Interviewer: A loop valine, flanked by a serine and a leucine, stands out at this site on the target, a polymerase beta nucleotidyltransferase domain-containing protein from the unclassified Parcubacteria group.

The target sequence is: MIKDEYIQQIKKVVEQVLGKKKVKVFLFGSATRQERFHDCGLGLVGKVSKPDVRRLQSIFEESVLPYKVDVVDFNQVSAVFKQNVFKQPIIWIKR

The starting nanobody is: QVQLVESGGGLVQAGGSLRLSCAASGSTFSLYSMGWYRQAPGKQRDFLAVILTNGFTDYADSVKGRFTISRDNAKNTAYLQMNSLKVEDTAVYYCAAANEVNPGRRYWGQGTQVTVSS

In silico complex, binder last:
Amino acid sequence: MIKDEYIQQIKKVVEQVLGKKKVKVFLFGSATRQERFHDCGLGLVGKVSKPDVRRLQSIFEESVLPYKVDVVDFNQVSAVFKQNVFKQPIIWIKR
Amino acid sequence: QVQLVESGGGLVQAGGSLRLSCAASGSTFSLYSMGWYRQAPGKQRDFLAVILTNGFTDYADSVKGRFTISRDNAKNTAYLQMNSLKVEDTAVYYCAAANEVNPGRRYWGQGTQVTVSS
């Protein structure tokens, strides 16, 4: 399970980039279920722009966080992928 | 905008200890999370430890229990105390800084060589 201190760091980044935008943001993937450092999915829904996805990805690549954060535009993924993600626990970052 | 300078590296026998320092300048240190990384020749830069502005620490499994990250905001310095050193700890050690308040690019020091001999 991703530690709360890392969730707070991710929230800070999301607020800086997307705080005024109509985009909902959640954490998904193995980081919501495992204790070890792993890939962490950051899902974006709503009025998602490509520049914002690139900005978020760049910030996380340049952070001191031990997680590899993958930023995913859920408007661009398959319905099967969405179903599989939402069958598992998620953590809402921005509503 | 943040300048980081590592020091304290050197040659040490296996089982020994070193304390690395990372002196920061050019910005408000207390706003920055600090990390330590290392890179052996031809390998990727590996995460070792992080200390957040609120004092939270975390470690890679390979160094947990042997290495301790700390910070002194009054001295604008982060530290890595390295105990029970092994030959496989031989690498260039880098500190990194990232602004927690205004996230952006990560800043790196120039690195300090640590060589552990058997």
């Amino acid at each position: 399970m991703i530690k709360d201190e890392y969730i707070q760091q991710i929230k800070k980044v999301v607020e800086q980039v997307l705080g005024k935008k109509k985009v909902k943001v959640f954490l998904f993937g193995s980081a919501t279920r495992q204790e070890r450092f792993h890939d962490c999915g950051l899902g974006l829904v709503g009025k998602v722009s490509k520049p914002d996805v690139r900005r978020l990805q760049s910030i996380f690549e340049e952070s001191v966080l031990p997680y590899k954060v993958d930023v995913v535009d859920f408007n661009q993924v398959s319905a099967v992928f969405k179903q599989n993600v939402f069958k598992q626990p998620i953590i809402w970052i921005k509503r | 905008q943040v300048q980081l300078v590592e020091s304290g590296g050197g040659l040490v026998q296996a089982g020994g200890s070193l304390r690395l320092s990372c002196a920061a300048s050019g910005s408000t240190f207390s706003l920055y999370s600090m990390g330590w990384y290392r890179q052996a020749p031809g390998k990727q830069r590996d995460f070792l430890a992080v200390i957040l502005t609120n004092g939270f620490t975390d470690y890679a499994d390979s160094v947990k229990g042997r290495f301790t990250i700390s910070r002194d905001n009054a001295k604008n310095t982060a530290y890595l105390q390295m105990n029970s050193l092994k030959v496989e700890d031989t690498a260039v050690y880098y500190c990194a800084a990232a602004n927690e308040v205004n996230p952006g690019r990560r800043y790196w020091g120039q690195g300090t060589q640590v060589t552990v001999s058997s």

How do they meet?

Designer: All structures here are modeled, so every effect on binding is a prediction, not a measurement. Numbering runs sequentially along each chain, without an antibody scheme. That valine is target Val64, touched by binder Val50 and Ala98. The nanobody's CDR2 lies against the helix carrying target Glu5, Tyr6 and Gln9, while CDR3 reaches Lys12, Val13, Gln16 and the stretch from Glu61 to Val64. This design is our initial baseline.

Interviewer: What happens with binder Leu52 to Phe, Ala98 to His and Asn102 to Arg?

Designer: The variant ranks about the same, so the baseline stays. In CDR2, Phe52 keeps leucine's packing on target Glu5 and Gln9 and adds Tyr6. In CDR3, His98 adds target Ser63 to Val64, while Arg102, like the asparagine, only grazes Gln16. Extra contact brings no net gain here.

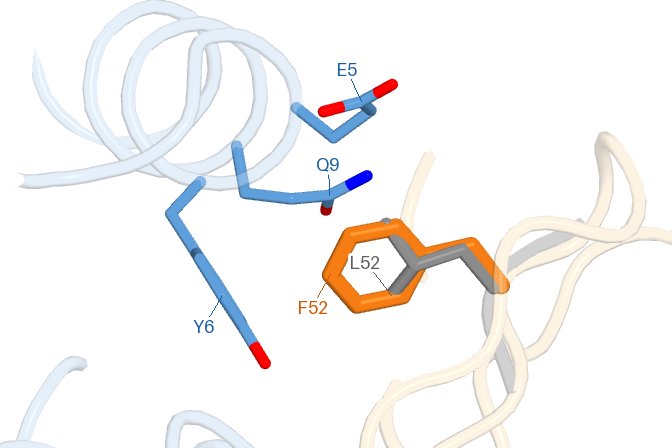
Binder Leu52 to Phe beside target Glu5, Tyr6 and Gln9, with the old side chain gray, the new one orange and target residues blue. The close-ups each come from a single predicted structure, whose polar contacts are dashed; a bond that most other predictions lack is treated as absent in the text.

Interviewer: And Ser33 to Gly, Glu100 to Thr and Arg106 to Leu?

Designer: Binding is predicted to weaken greatly, and no reliable pose emerges. Binder Glu100 normally hydrogen-bonds to target Gln9 and forms a salt bridge with Lys12. Binder Arg106 hydrogen-bonds to the backbone from target Glu61 to Ser63. Threonine lacks the charge and leucine the side-chain donors, so either could matter more than CDR1's Ser33, which hardly reaches the target.

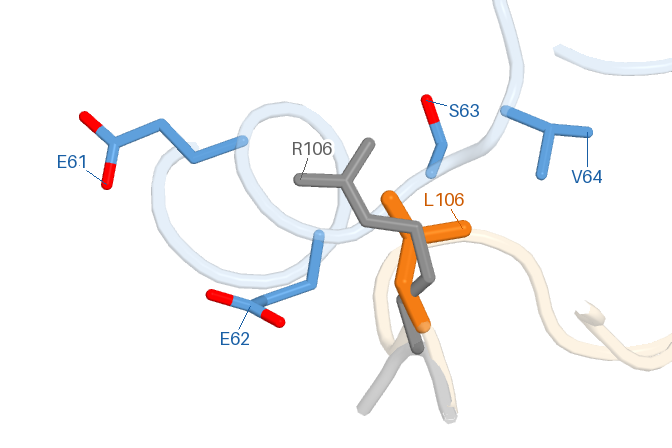
Binder Arg106 to Leu, laid onto the baseline pose near target Glu61, Glu62, Ser63 and Val64.

Interviewer: What about Ser33 to Tyr with Tyr59 to Asn?

Designer: The ranking is essentially unchanged, and so is the baseline. Binder Tyr33 and Ala96 now pack against target Val64, but Val50 and Ala98 stop doing so, which looks like an even trade. In CDR2, Asn59 gives up only a faint touch on target Phe37.

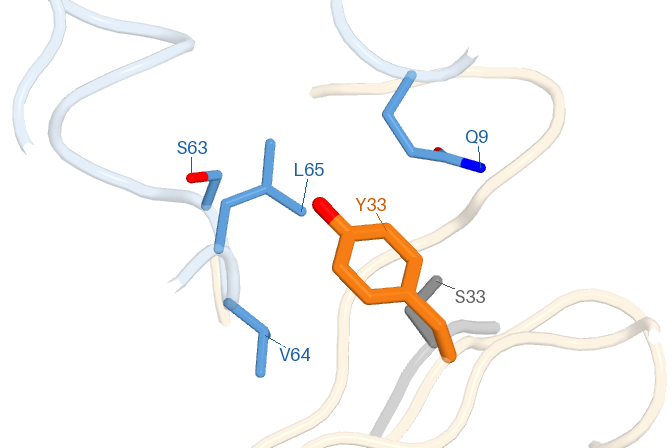
Binder Ser33 to Tyr near target Gln9, Ser63, Val64 and Leu65.

Interviewer: How do Leu52 to Phe, Ala98 to Val and Pro103 to Gln fare?

Designer: This design is predicted to bind far more tightly and becomes the baseline. Phe52 again adds target Tyr6, and Val98 covers Ser63 as well as Val64. In CDR3, Pro103 only packs on target Val13 and Gln16. Gln103 keeps Val13, hydrogen-bonds to Gln9 and makes a backbone hydrogen bond to Gln16. Replacing proline frees a backbone NH, which may help, though the credit belongs to the whole set.

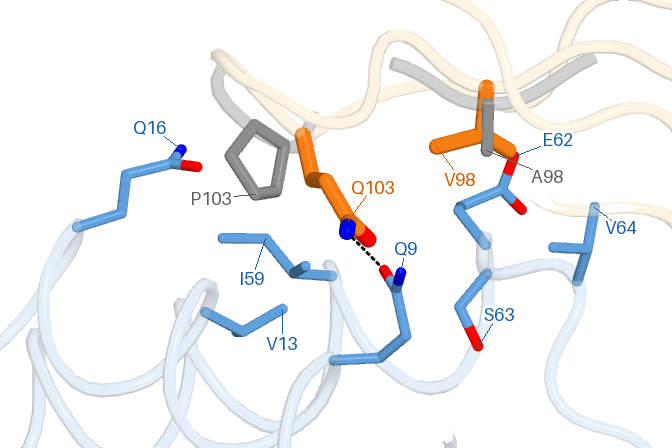
Binder Pro103 to Gln and Ala98 to Val, with target Gln9, Val13, Gln16, Ser63 and Val64.

Interviewer: What comes of Val101 to Ser and Gln103 to Leu?

Designer: The pair ranks better and is carried forward. Leu103 trades the hydrogen bond to target Gln9 for packing on Lys12, keeping Val13 and the backbone bond to Gln16. Leucine plausibly suits the hydrocarbon stem of that lysine. Ser101 has no lasting contact, where valine only brushed Gln16. The gain comes despite binder Asn102 losing a hydrogen bond to target Gln16.

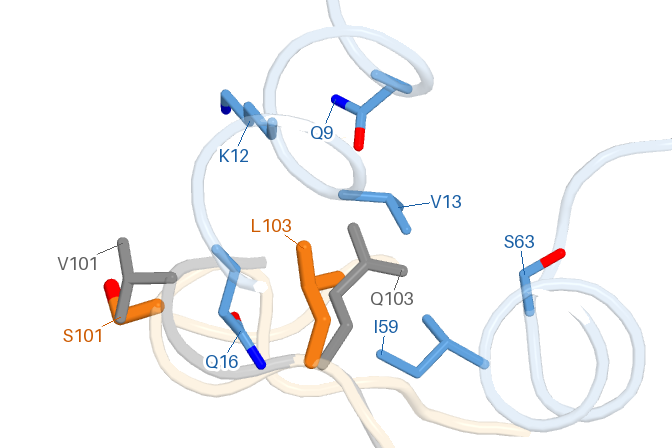
Binder Gln103 to Leu and Val101 to Ser, with target Gln9, Lys12, Val13 and Gln16.

Interviewer: Suppose the step is Ser33 to Asp, Gly104 to Pro and Arg106 to Tyr.

Designer: It ranks far worse, with no dependable pose. Tyrosine cannot reproduce arginine's bonding to the target backbone. Proline restricts CDR3 where Gly104 passes target Ile59 and Glu62, and aspartate would put a charge near hydrophobic Val64. Any of these could contribute.

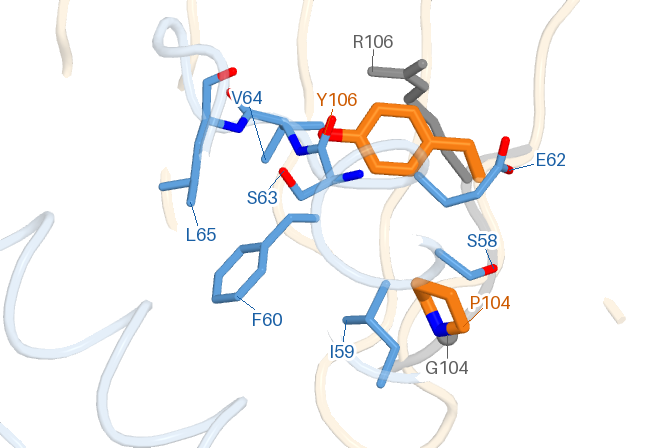
Binder Arg106 to Tyr and Gly104 to Pro, laid onto the baseline pose near target Ile59, Glu62, Ser63 and Val64.

Interviewer: And Thr28 to Ile with Asn102 to Arg?

Designer: They are predicted to weaken binding sharply, and the contacts don't explain why. Binder position 28, in CDR1, stays clear of the target, and position 102 only skims target Gln16 before and after. The baseline holds.

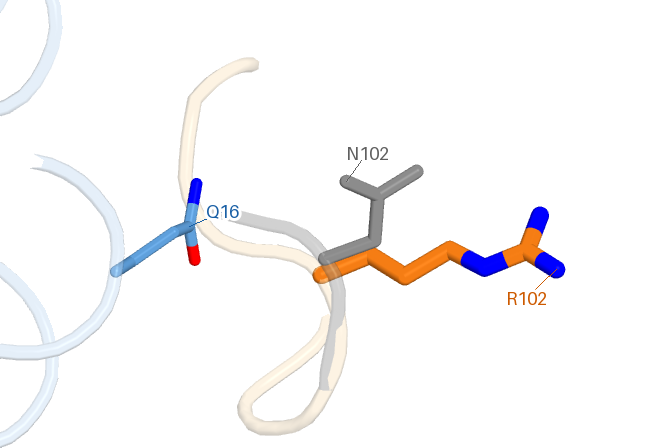
Binder Asn102 to Arg beside target Gln16.

Interviewer: What do Glu100 to Arg, Leu103 to Met and Arg106 to Val do?

Designer: The variant is predicted to bind much more weakly and has no convincing pose. Arg100 would face target Lys12 with a like charge in place of a salt bridge, and Val106 has no side-chain donors for the target backbone. Methionine seems a milder substitution for the leucine on Lys12 and Val13, but its effect can't be separated.

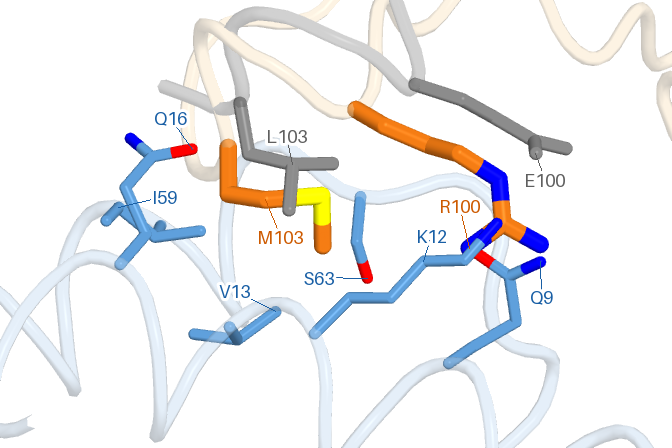
Binder Leu103 to Met and Glu100 to Arg, laid onto the baseline pose near target Gln9, Lys12, Val13 and Gln16.

Interviewer: Where do Ser33 to Gly, Gly35 to Met and Leu103 to Gln lead?

Designer: They are predicted to strengthen binding, giving a new baseline. In CDR1, Met35 packs on target Val64, which glycine scarcely reached, while position 33 remains marginal. Binder Phe52 also contacts Val64 as Val50 lets go. Gln103 regains target Gln9 and now packs on Val64 and hydrogen-bonds to its backbone. Binder Asn102 recovers its bond to Gln16, and Arg105 pairs backbones with target Glu62. Since leucine features in an earlier gain, the preference at 103 may depend on its neighbors.

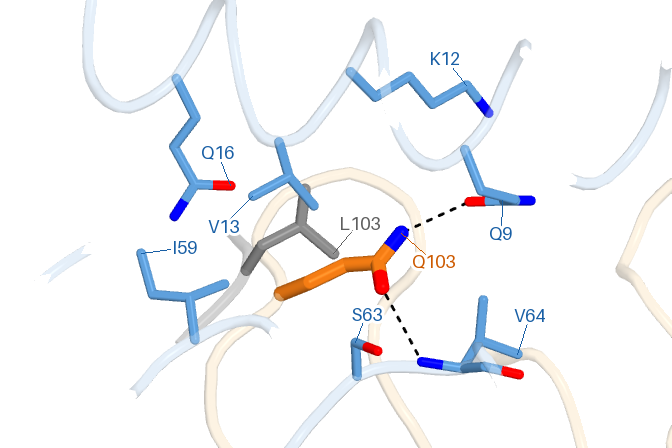
Binder Leu103 to Gln among target Gln9, Lys12, Val13, Gln16 and Val64.

Interviewer: How about Tyr32 to Phe, Val98 to Leu and Gln103 to Leu?

Designer: That ranks far worse, and the pose becomes uncertain. Leu103 cannot make glutamine's side-chain hydrogen bonds, and Leu98 may crowd target Val64 now that Met35 is there. Binder Tyr32 has no stable target contact to lose.

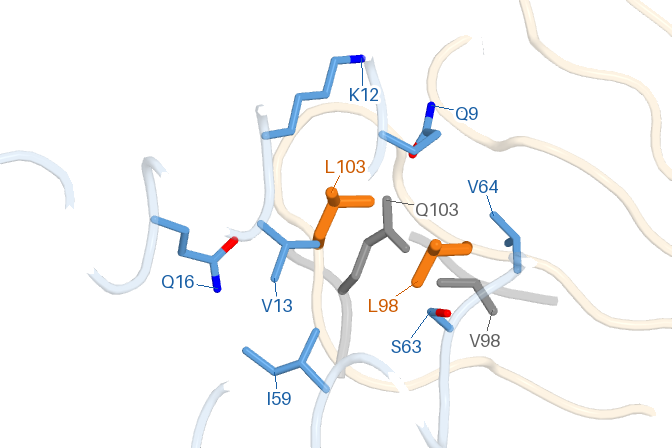
Binder Gln103 to Leu and Val98 to Leu, with target Gln9, Val13, Ser63 and Val64.

Interviewer: And Phe56 to Val, Ser101 to Phe and Arg106 to Gly?

Designer: Predicted binding is much weaker, without a trustworthy pose. In CDR2, Phe56 covers target Lys3, Glu5 and Tyr6, a span probably too broad for valine. Gly106 removes the side chain that holds the backbone of target Glu61 and Ser63, and Phe101 adds bulk near Gln16.

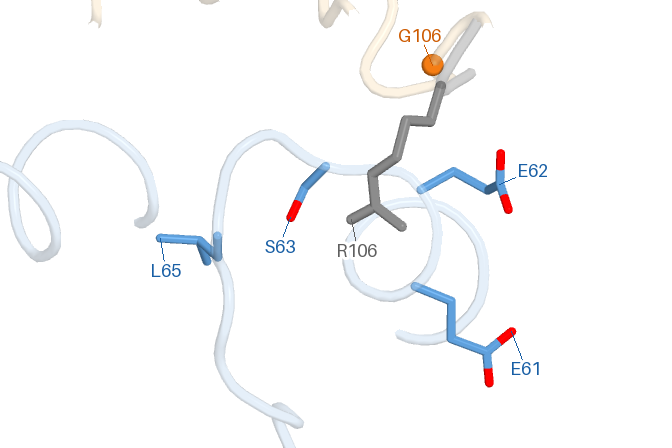
Binder Arg106 to Gly, laid onto the baseline pose near target Glu61, Glu62 and Ser63.

Interviewer: What follows from Phe52 to Tyr, Phe56 to Trp and Gly104 to Tyr?

Designer: The variant ranks far worse, and its placement is unresolved. Tyr52 would bring a hydroxyl to a ring packed against target Tyr6 and Val64, Trp56 enlarges the ring over Lys3 and Glu5, and Tyr104 needs room near Ile59 and Glu62. Crowding is a reasonable guess, but not one I can pin on a position.

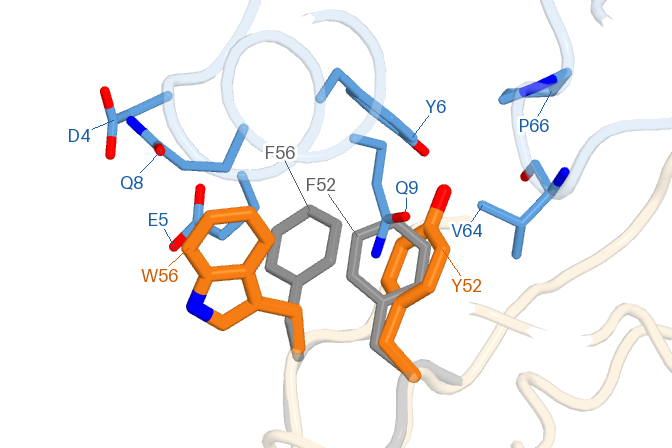
Binder Phe52 to Tyr and Phe56 to Trp, laid onto the baseline pose near target Glu5, Tyr6, Gln9 and Val64.

Interviewer: Take Gln103 to Arg with Gly104 to Met.

Designer: Together they are predicted to weaken binding greatly. Arg103 keeps target Gln9 and Val13 and adds packing on Lys12, but loses Gln16 and Val64. Met104 merely brushes Glu62. Binder Asn102, Arg105 and Arg106 also lose hydrogen bonds, to target Gln16, Glu62 and Glu61 respectively, which suggests that CDR3 sits less well overall.

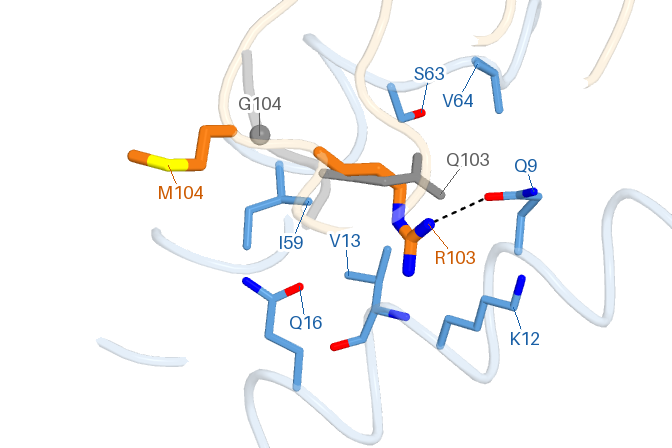
Binder Gln103 to Arg and Gly104 to Met, with target Gln9, Lys12, Val13, Gln16 and Val64.

Interviewer: What about Gly33 to His, Phe56 to Trp and Gln103 to Phe?

Designer: It ranks about level with the baseline, which stays. His33 hydrogen-bonds to target Gln9 and packs on Val64. Trp56 keeps the old packing and adds a hydrogen bond to Glu5, so tryptophan can fit there. Phe103 spreads over target Lys12, Val13, Gln16 and Ile59 but gives up Gln9 and Val64. Binder Glu100 and Asn102 lose hydrogen bonds too, so gains and losses appear to cancel.

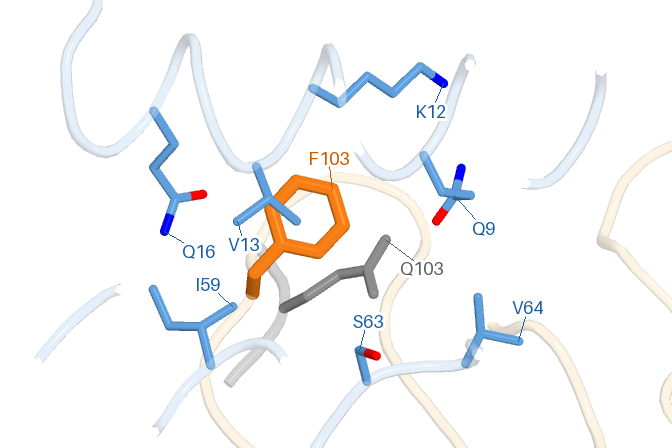
Binder Gln103 to Phe among target Gln9, Lys12, Val13, Gln16 and Ile59.

Interviewer: And Phe56 to Tyr with Gly104 to Arg?

Designer: This pair is predicted to bind more weakly. Tyr56 keeps target Glu5 and Tyr6 but loses Lys3, and the salt bridge from binder Asp58 to Lys3 goes too. Arg104 comes close to target Arg55, where like charges probably repel.

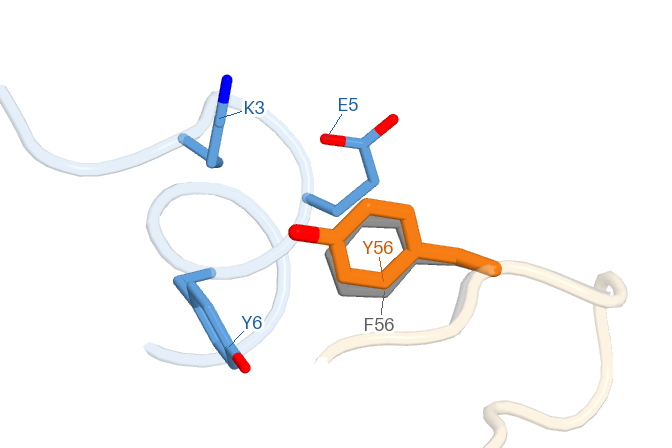
Binder Phe56 to Tyr beside target Lys3, Glu5 and Tyr6.

Interviewer: How does the nanobody take Asn102 to Leu and Arg106 to Leu?

Designer: It ranks far worse, with no settled pose. Leucine side chains can supply neither Asn102's hydrogen bond to target Gln16 nor Arg106's bonds to the backbone of Glu61 and Ser63, which likely explains the drop.

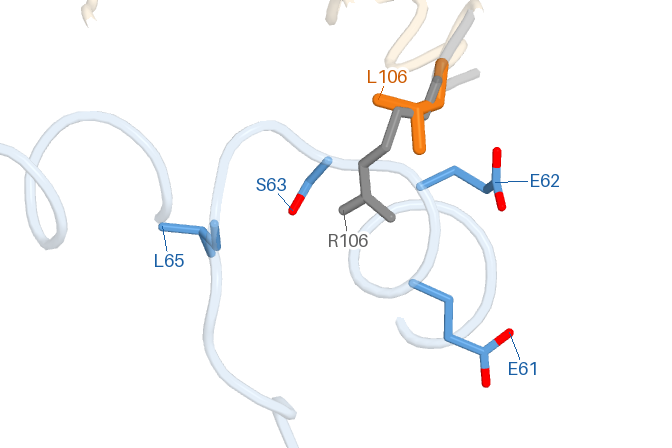
Binder Arg106 to Leu, laid onto the baseline pose near target Glu61, Glu62 and Ser63.

Interviewer: Which design comes out best overall?

Designer: The baseline carrying Ser33 to Gly, Gly35 to Met, Leu52 to Phe, Ala98 to Val, Val101 to Ser and Pro103 to Gln. It is predicted to bind far more tightly than the start, with a confidently modeled interface.

Its sequence is: QVQLVESGGGLVQAGGSLRLSCAASGSTFSLYGMMWYRQAPGKQRDFLAVIFTNGFTDYADSVKGRFTISRDNAKNTAYLQMNSLKVEDTAVYYCAAVNESNQGRRYWGQGTQVTVSS

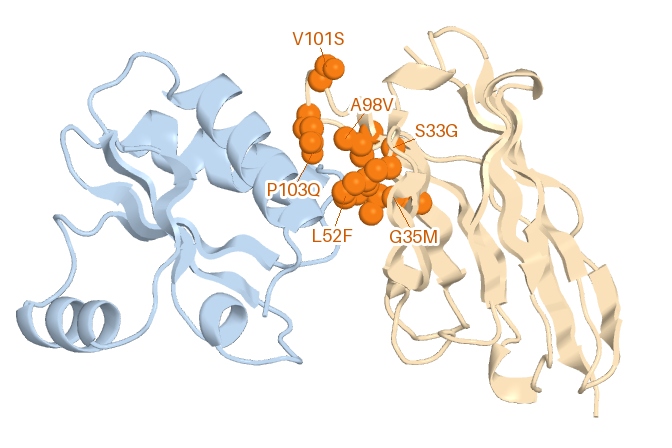
The final complex, with the target pale blue, the binder pale orange and side chains that differ from the start as orange spheres.

Interviewer: So what does this target want from a binder?

Designer: The predictions favor hydrophobic cover for target Val64, supplied by binder Met35, Phe52 and Val98, and aromatic rings at binder 52 and 56 against target Glu5 and Tyr6. Framework Phe47 rests on target Pro66. Around that packing, binder Asp58, Asp61 and Glu100 offer acidic partners to target Lys3, Arg36 and Lys12 respectively.

In CDR3, they favor Asn102 bonding to target Gln16 and Gln103 linking Gln9 to Val64, although leucine and phenylalanine work at 103 in some combinations. They also favor keeping Arg106 against the target backbone and glycine at 104. Every variant replacing either ranks worse, though always alongside other substitutions. By these predictions, avoid stripping CDR3 of its hydrogen-bonding side chains, adding bulk at 104, or placing positive charge opposite target Lys12 or Arg55.